# Designing a minibinder against a lipoprotein loop

A phenylalanine on a loop of the target, a lipoprotein, was the most distinctive feature of this site. It sat beside a second phenylalanine, surrounded by side chains from all three helices of a 70-residue minibinder. Every structure and binding outcome here was computed, not measured.

Target sequence: MMKWMGAALAAALLVSGCAKVEGEKFVGHWVNVQTQDETMDIERNGETFMVRSTTPKFFSRKPKTESYPAVYKDGALQVTNDGETANFVIDESNGRLNTGGEQYQRVPAK

Starting binder: VSDELDEVLRELRRLAAAMFGREPTEAEWEREKRIFLTFLRRRPGKSPREAFAEVRREAARDAREARRAQ

Structure prediction before any mutation:
């Protein structure tokens, strides 16, 4: 397994960035605990993340889906919408995603 | 309290019928009612009538877009 010695140097450089490990807990499918029609999909997008918020739309069976870029920083996922930033955090006591006004529960992957 | 909300809910059902082009089914109405009540709950400084005015403005914009797309 000697070919991993070169990867160790690259991994050491990546350790200073640690974004791959520290942001992964946000990745997944999330459902609002009070309003199950509201969902959020968080996916890794290279070194950043993409948050897809899906909410019901009045008088339509089609929900609306909006995408927001996000970056991991200092234990939070910083989600940006038109110059405003929200800090998403995971409450370690119950595993819920807190978006600053709403709580989401993880839905198991298929 | 309940009189204003009840009146607004009746107006909401009429608006849903207009937007669907037919009477909503009971399931459709329960969905629209739930969406509106959640919308209102998240705006504690707004009355039911004020919240409904916002919904009407959104519906009017959607109706204009639907006509333009046809």
């Amino acid at each position: 397994m000697m070919k991993w010695m070169g990867a160790a140097l690259a991994a050491a450089l990546l350790v200073s960035g640690c974004a791959k490990v520290e942001g992964e807990k946000f990745v997944g499918h999330w459902v609002n605990v009070q309003t199950q029609d509201e969902t959020m999909d968080i996916e890794r997008n290279g070194e950043t993340f993409m948050v897809r918020s899906t909410t019901p739309k009045f008088f339509s069976r089609k929900p609306k889906t909006e995408s927001y870029p996000a970056v991991y920083k200092d234990g939070a996922l910083q989600v940006t919408n038109d110059g405003e930033t929200a800090n998403f955090v995971i409450d370690e006591s119950n595993g819920r995603l807190n978006t600053g006004g709403e709580q989401y529960q993880r839905v198991p992957a298929k | 309290v309940s009189d204003e909300l009840d009146e607004v809910l009746r107006e909401l059902r009429r608006l849903a019928a207009a937007m669907f082009g037919r009477e909503p089914t009971e399931a459709e109405w329960e969905r629209e009612k739930r969406i509106f009540l959640t919308f209102l709950r998240r705006r504690p400084g707004k009355s039911p009538r004020e919240a409904f005015a916002e919904v009407r403005r959104e519906a009017a914009r959607d109706a204009r877009e639907a006509r333009r797309a046809q």

Target residues are labelled as such, and all others belong to the binder. At the start, Leu12, Leu15, Ala16, Met19 and Phe20 on helix 1 enclosed target Phe59, helped by Val55 and Ala59 on helix 3. Helix 2 laid Ile35, Phe36 and Phe39 against target Phe58 and made polar contacts through Arg31, Glu32, Arg34, Arg41 and Arg42. Each variant was built from and compared with the baseline, the best design so far.

1. Once Met19→Val, Phe20→Leu, Arg31→Gly and Glu32→Asp were made, the predicted interaction was undermined. Met19, Phe20 and Glu32 had contacted target Phe59, while Arg31 had hydrogen-bonded to the backbone of target Ser60. No reliable pose emerged. Smaller side chains may have loosened the pocket, or glycine may have destabilized helix 2.

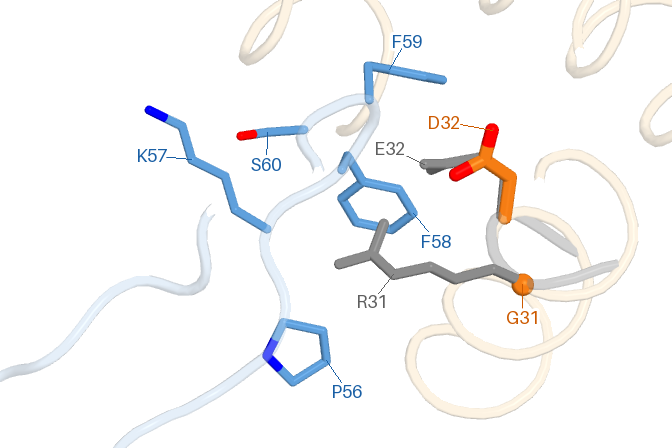
Glu32→Asp and Arg31→Gly are overlaid on the earlier pose near target Pro56 to Ser60, with old side chains gray, new ones orange and target residues blue. Dashes in these pictures mark polar contacts in a single prediction; a bond that most other predictions lack is treated as absent in the text.

2. The sequence containing Leu12→Lys, Phe20→Ile, Phe36→Val and Arg41→Ala was predicted to bind far more loosely. The first three positions had touched the target's phenylalanines, and Arg41 had hydrogen-bonded to target Gln34. The binder's placement became uncertain, perhaps partly because lysine brought charge into a hydrophobic pocket.

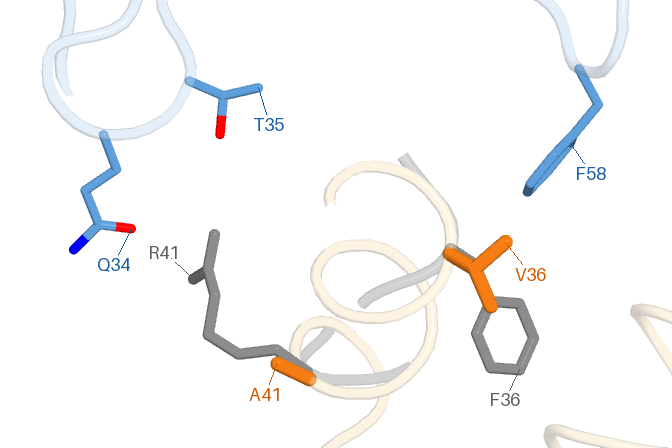
Arg41→Ala and Phe36→Val are overlaid on the earlier pose beside target Gln34, Thr35 and Phe58.

3. For the variant with Met19→Phe, Glu32→Phe, Phe36→Leu and Ala59→Phe, computed binding was weaker than the baseline's. Phe36 had met target Phe58, and the other positions had bordered target Phe59. The added rings may have crowded that space, though there was no dependable structure to check.

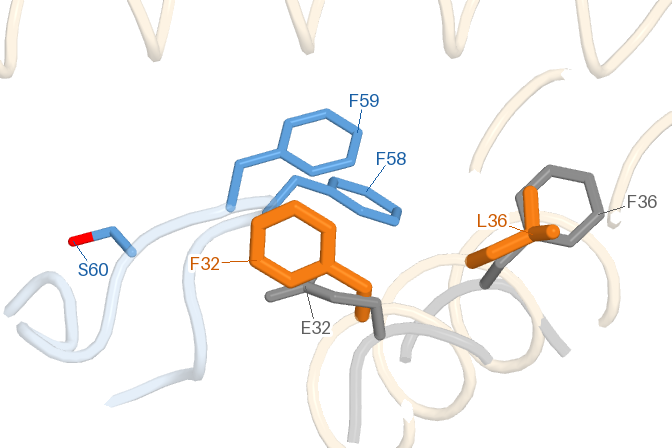
Glu32→Phe and Phe36→Leu are overlaid on the earlier pose beside target Phe58, Phe59 and Ser60.

4. With Arg31→His alone, the modelled interaction was weakened. Arginine's hydrogen bond to the backbone of target Ser60 gave way to histidine resting against target Pro56, apparently a poor trade in this setting.

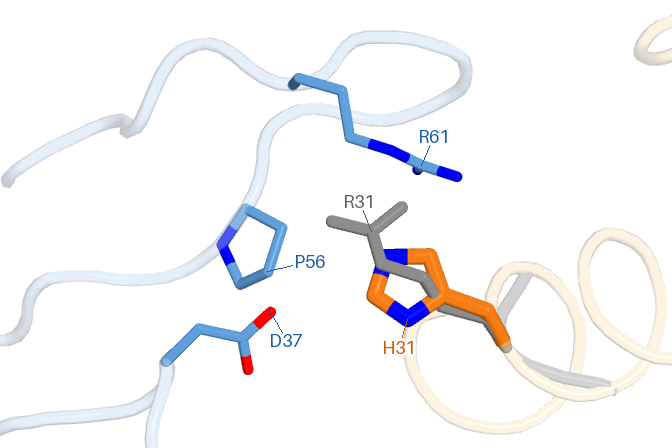
Arg31→His appears near target Asp37, Pro56 and Arg61, with the old binder overlaid on the new pose.

5. The sequence carrying Leu12→Glu, Phe39→Tyr, Arg41→Leu and Asp62→Leu was expected to bind much more loosely. Leu12 and Phe39 had lined the pocket, Arg41 had bonded to target Gln34, and Asp62 on helix 3 had grazed target Lys57. The pose was unresolved, with a buried charge and a lost hydrogen bond both plausible causes.

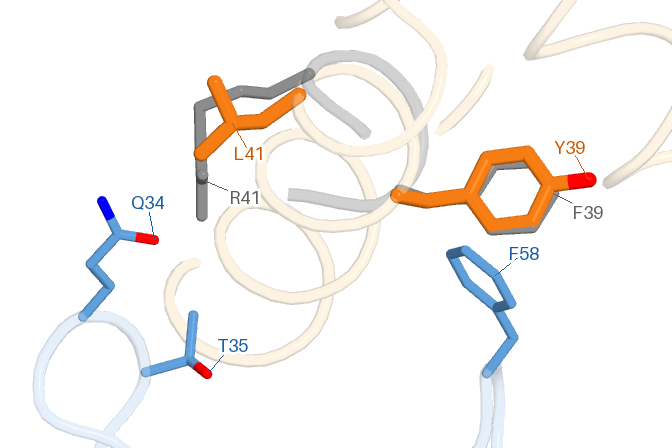
Arg41→Leu and Phe39→Tyr are shown with target Gln34, Thr35 and Phe58.

6. For Leu15→Ala, Phe20→Leu, Ile35→Met and Phe39→Ala together, predicted binding was far weaker than the baseline's. The original side chains had covered target Pro56, Phe58 and Phe59. The variant could not be placed reliably, possibly because too much hydrophobic surface had gone.

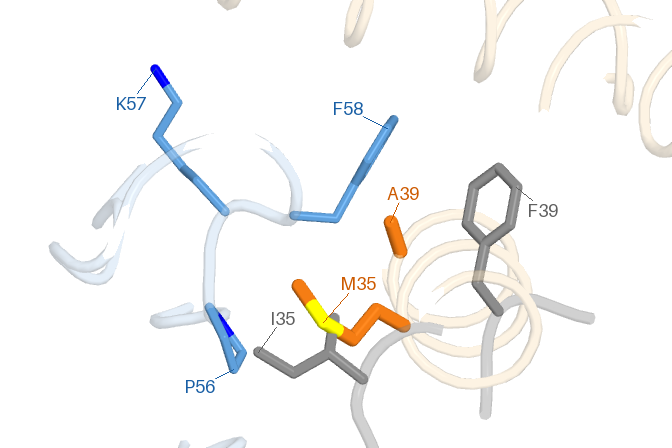
Ile35→Met and Phe39→Ala are shown with target Pro56, Lys57 and Phe58.

7. Once Phe20→Tyr was made, the predicted interaction was roughly preserved. Tyrosine kept an aromatic ring against target Phe59, and its hydroxyl brought no evident benefit. The baseline stayed as it was.

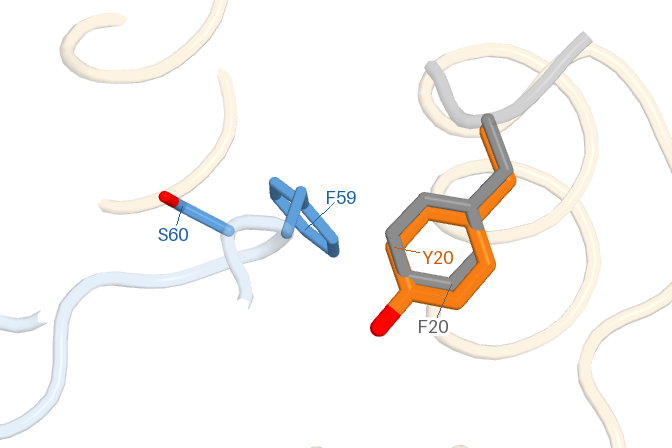
Phe20→Tyr is shown with target Phe59 and Ser60.

8. The sequence containing Met19→Gln, Arg31→His and Arg42→Lys was predicted to bind more tightly and became the baseline. Gln19 still touched target Phe59, while His31 only brushed target Asp37 and Ser60. Lys42 kept the salt bridge to target Glu38 but now simply lay against target Glu102. Thr38 gained packing and Arg41 a hydrogen bond with target Thr35, and Arg41 also settled against target Gln34. Helix 2 may have seated better, but no single mutation could be credited.

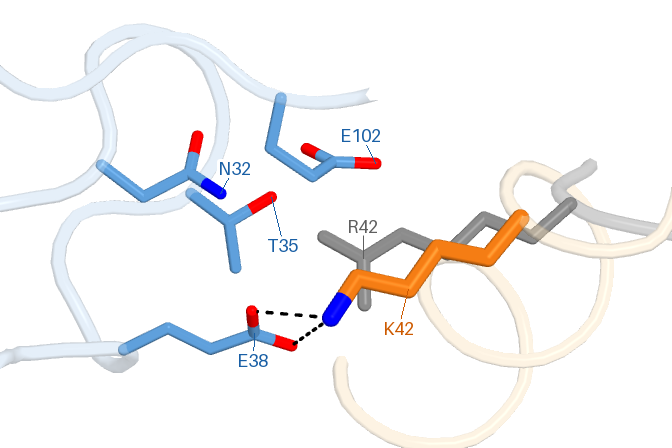
Arg42→Lys is shown with target Asn32, Thr35, Glu38 and Glu102.

9. For the Glu32→Phe variant, computed binding was far weaker than the baseline's. Glutamate had both touched target Phe59 and hydrogen-bonded to its backbone. A bulky ring cannot make that bond, which may explain why no trustworthy pose remained.

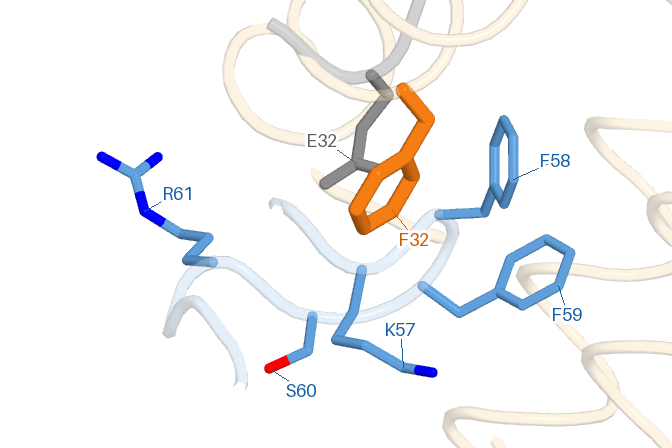
Glu32→Phe is shown with target Lys57 to Arg61.

10. Once Glu32→Asp was made, the predicted interaction was strengthened, and the mutation was kept. Aspartate retained the packing and backbone bond with target Phe59 and also touched target Phe58. Leu12 reached target Phe58, Gln19 bonded to target Arg61, and Phe20 met target Ser60, while Phe39 left target Phe58 and Val55 left target Phe59. The shorter acid probably let the loop settle differently, a benefit not apparent among the mutations of variant 1.

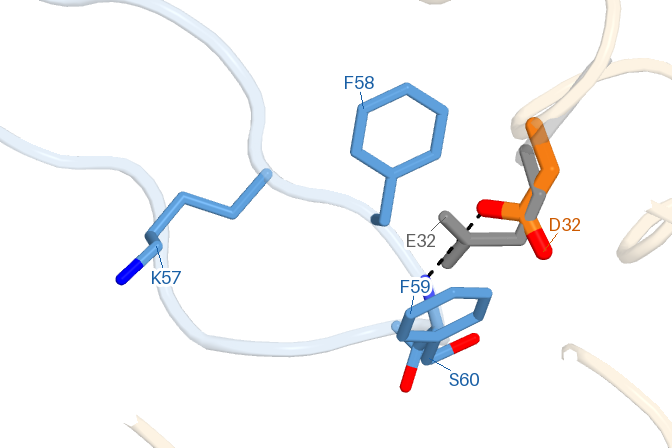
Glu32→Asp is shown with target Lys57 to Ser60.

11. The sequence with Phe20→Tyr, Thr38→Asn and Glu50→Gln was modelled as binding far more loosely. Phe20 had touched target Phe59 and Ser60, and Thr38 had hydrogen-bonded to target Thr35, whereas Glu50 on helix 3 had no regular partner. Without a reliable pose, the cause stayed open.

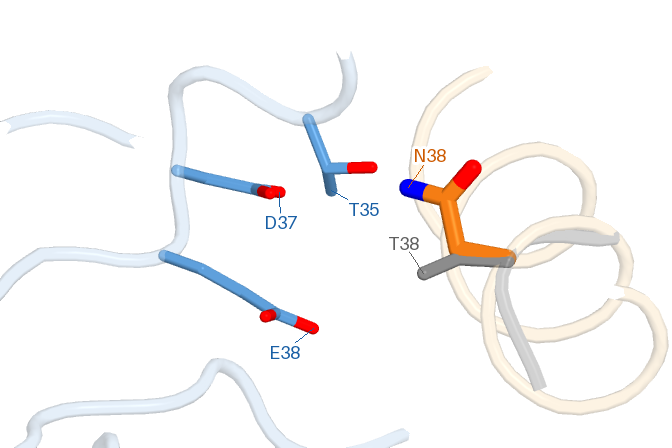
Thr38→Asn is overlaid on the earlier pose beside target Thr35, Asp37 and Glu38.

12. For Arg34→Glu, Arg41→Val, Lys42→Arg and Asp62→Lys together, predicted binding fell far below the baseline's. Arg34, Arg41 and Lys42 had formed salt bridges with target Asp37, Glu102 and Glu38 respectively, and Asp62 with target Lys57 and Arg61. The pose became uncertain, plausibly because the charge reversals turned attraction into repulsion.

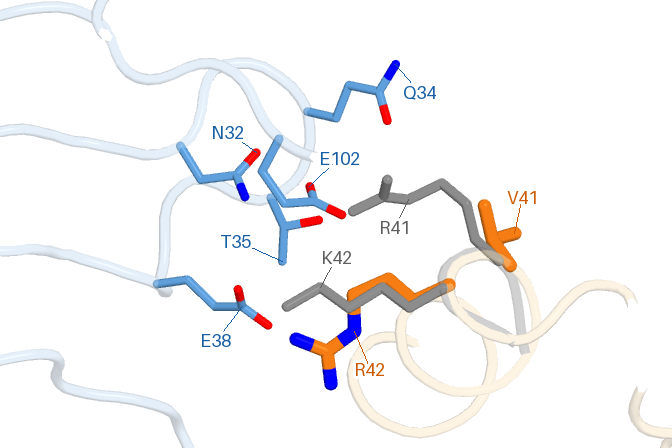
Lys42→Arg and Arg41→Val are overlaid on the earlier pose beside target Gln34, Thr35, Glu38 and Glu102.

13. When Phe20→Tyr was made alone on this baseline, the computed interaction was severely undermined. No clear pose survived, although variant 7 had tolerated the same mutation. Phe20 now touched target Ser60 as well as target Phe59, perhaps leaving less room for a hydroxyl in this particular sequence.

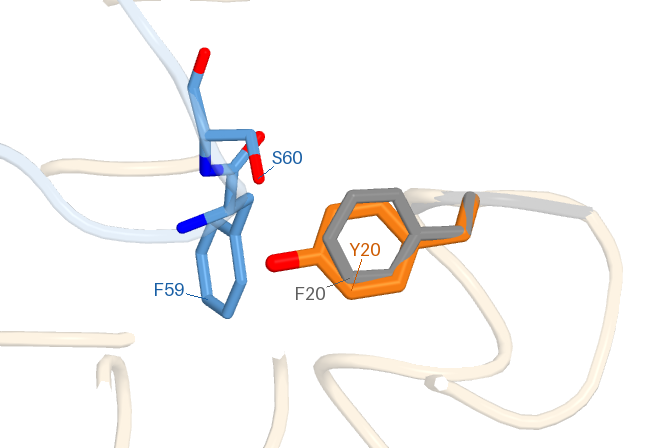
Phe20→Tyr is overlaid on the earlier pose beside target Phe59 and Ser60.

14. The sequence containing Phe20→Tyr, Thr38→Asn and Arg64→Ala was predicted to bind much more loosely. Arg64 on helix 3 had no lasting contact, while the others had met target Phe59, Ser60 and Thr35. Placement was again unreliable. Since tyrosine alone had caused a large loss, this said little about Asn38 or Ala64.

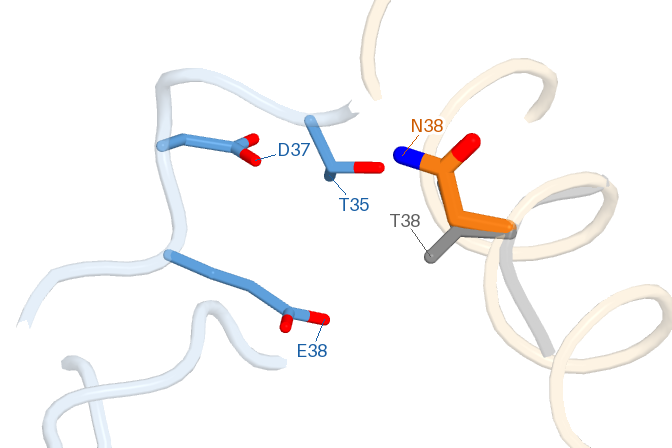
Thr38→Asn is overlaid on the earlier pose near target Thr35, Asp37 and Glu38.

15. For the variant with His31→Gln, Asp32→Phe and Arg34→His, modelled binding was far weaker than the baseline's. Phe32 still touched both target phenylalanines, but the backbone bonds from position 31 to target Lys57 and from position 32 to target Phe59 vanished, as did Arg34's bridge to target Asp37. The binder shifted, and new helix 3 contacts apparently could not compensate.

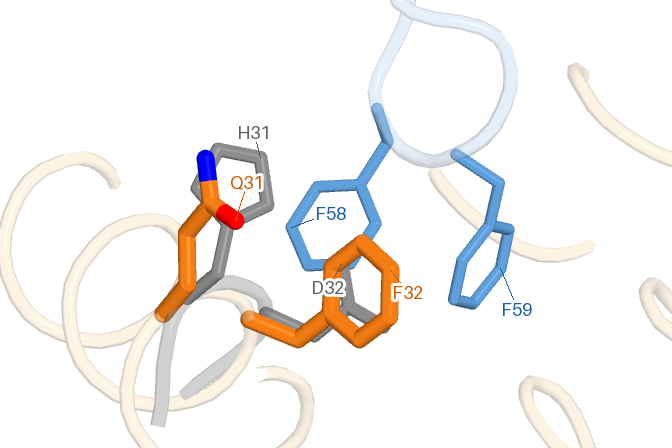
Asp32→Phe and His31→Gln appear near target Phe58 and Phe59, with the old binder overlaid on the new pose.

16. Once Phe20→Tyr, Phe39→Gln, Arg57→Ala and Glu58→Gln were made, the predicted interaction was strengthened, and all four entered the baseline. Tyr20 touched target Phe59 but not target Ser60, whose backbone now bonded to His31. Positions 39 and 57 had no steady partner before or after. On helix 3, Glu58's bridge to target Lys57 and Asp62's bridges to target Lys57 and Arg61 disappeared, and Gln19 lost its bond to target Arg61. The accompanying mutations may have made room for tyrosine, but the contacts did not clearly explain the gain.

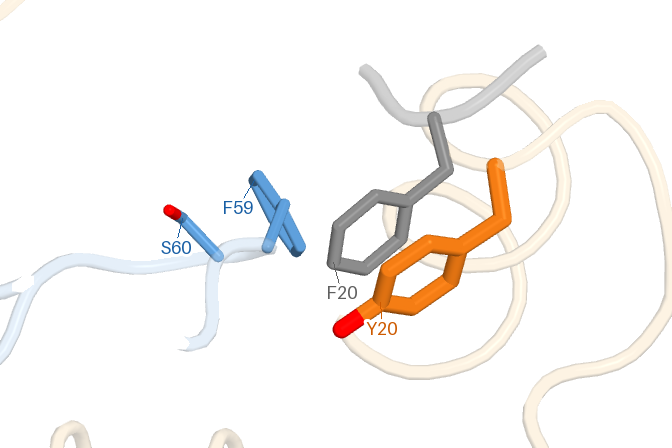
Phe20→Tyr appears near target Phe59 and Ser60, with the old binder overlaid on the new pose.

17. The sequence carrying Leu12→Ala, Tyr20→Trp, Arg34→Pro and Phe36→Ile was expected to bind far more loosely. Leu12, Tyr20 and Phe36 had cradled the target's phenylalanines, and Arg34 had paired with target Asp37. No dependable pose emerged, perhaps because the pocket was reshaped or proline disrupted helix 2.

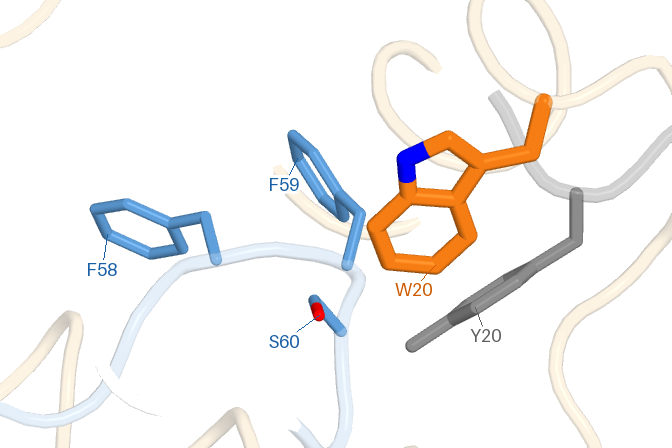
Tyr20→Trp is overlaid on the earlier pose beside target Phe58, Phe59 and Ser60.

18. For Leu15→Glu, Ala16→Lys and Lys42→Met together, predicted binding was weaker than the baseline's. In a different pose, positions 15 and 16 still touched target Phe59. Lys16 bonded to the backbone of target Phe58 but approached the like-charged target Arg61. Met42 exchanged the bridge to target Glu38 for packing against target Met40, Tyr68 and Phe88. Repulsion and the lost bridge may both have contributed.

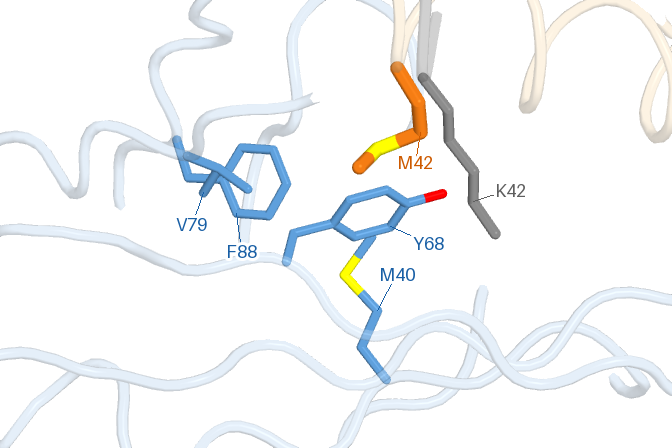
Lys42→Met appears near target Met40, Tyr68, Val79 and Phe88, with the old binder overlaid on the new pose.

The best design was variant 16, which had a confidently modelled interface and was predicted to bind far better than the start. It carried Met19→Gln, Phe20→Tyr, Arg31→His, Glu32→Asp, Phe39→Gln, Arg42→Lys, Arg57→Ala and Glu58→Gln.

Final binder: VSDELDEVLRELRRLAAAQYGREPTEAEWEHDKRIFLTQLRKRPGKSPREAFAEVRAQAARDAREARRAQ

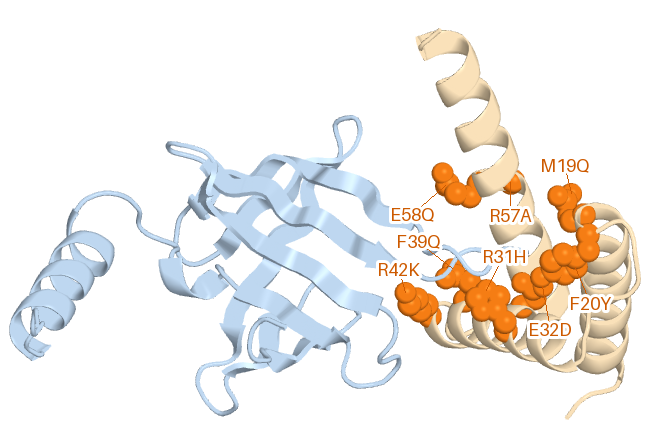
The final complex shows the target in pale blue and the binder in pale orange, with side chains that differ from the start as orange spheres.

The predictions favored a largely hydrophobic pocket for target Phe58 and Phe59, built from Leu12, Leu15, Ala16, Ile35, Phe36 and Val55, together with Gln19 and an aromatic ring at position 20. The clearest single lesson was at position 32, where a short acid bonding to the loop backbone did best. Further along helix 2, the favored design kept positive side chains at 34, 41 and 42 facing target Asp37, Glu102 and Glu38, with Thr38 and Arg41 engaging target Thr35.

The predictions argued against phenylalanine at position 32. Less directly, because those mutations came in groups, they also discouraged charging, shrinking or crowding the pocket's hydrophobic lining and reversing the charges of salt-bridging residues. Tyr20 and His31 each lowered predicted binding in a solo test yet belonged to the best design, so both needed judging alongside the rest of the sequence.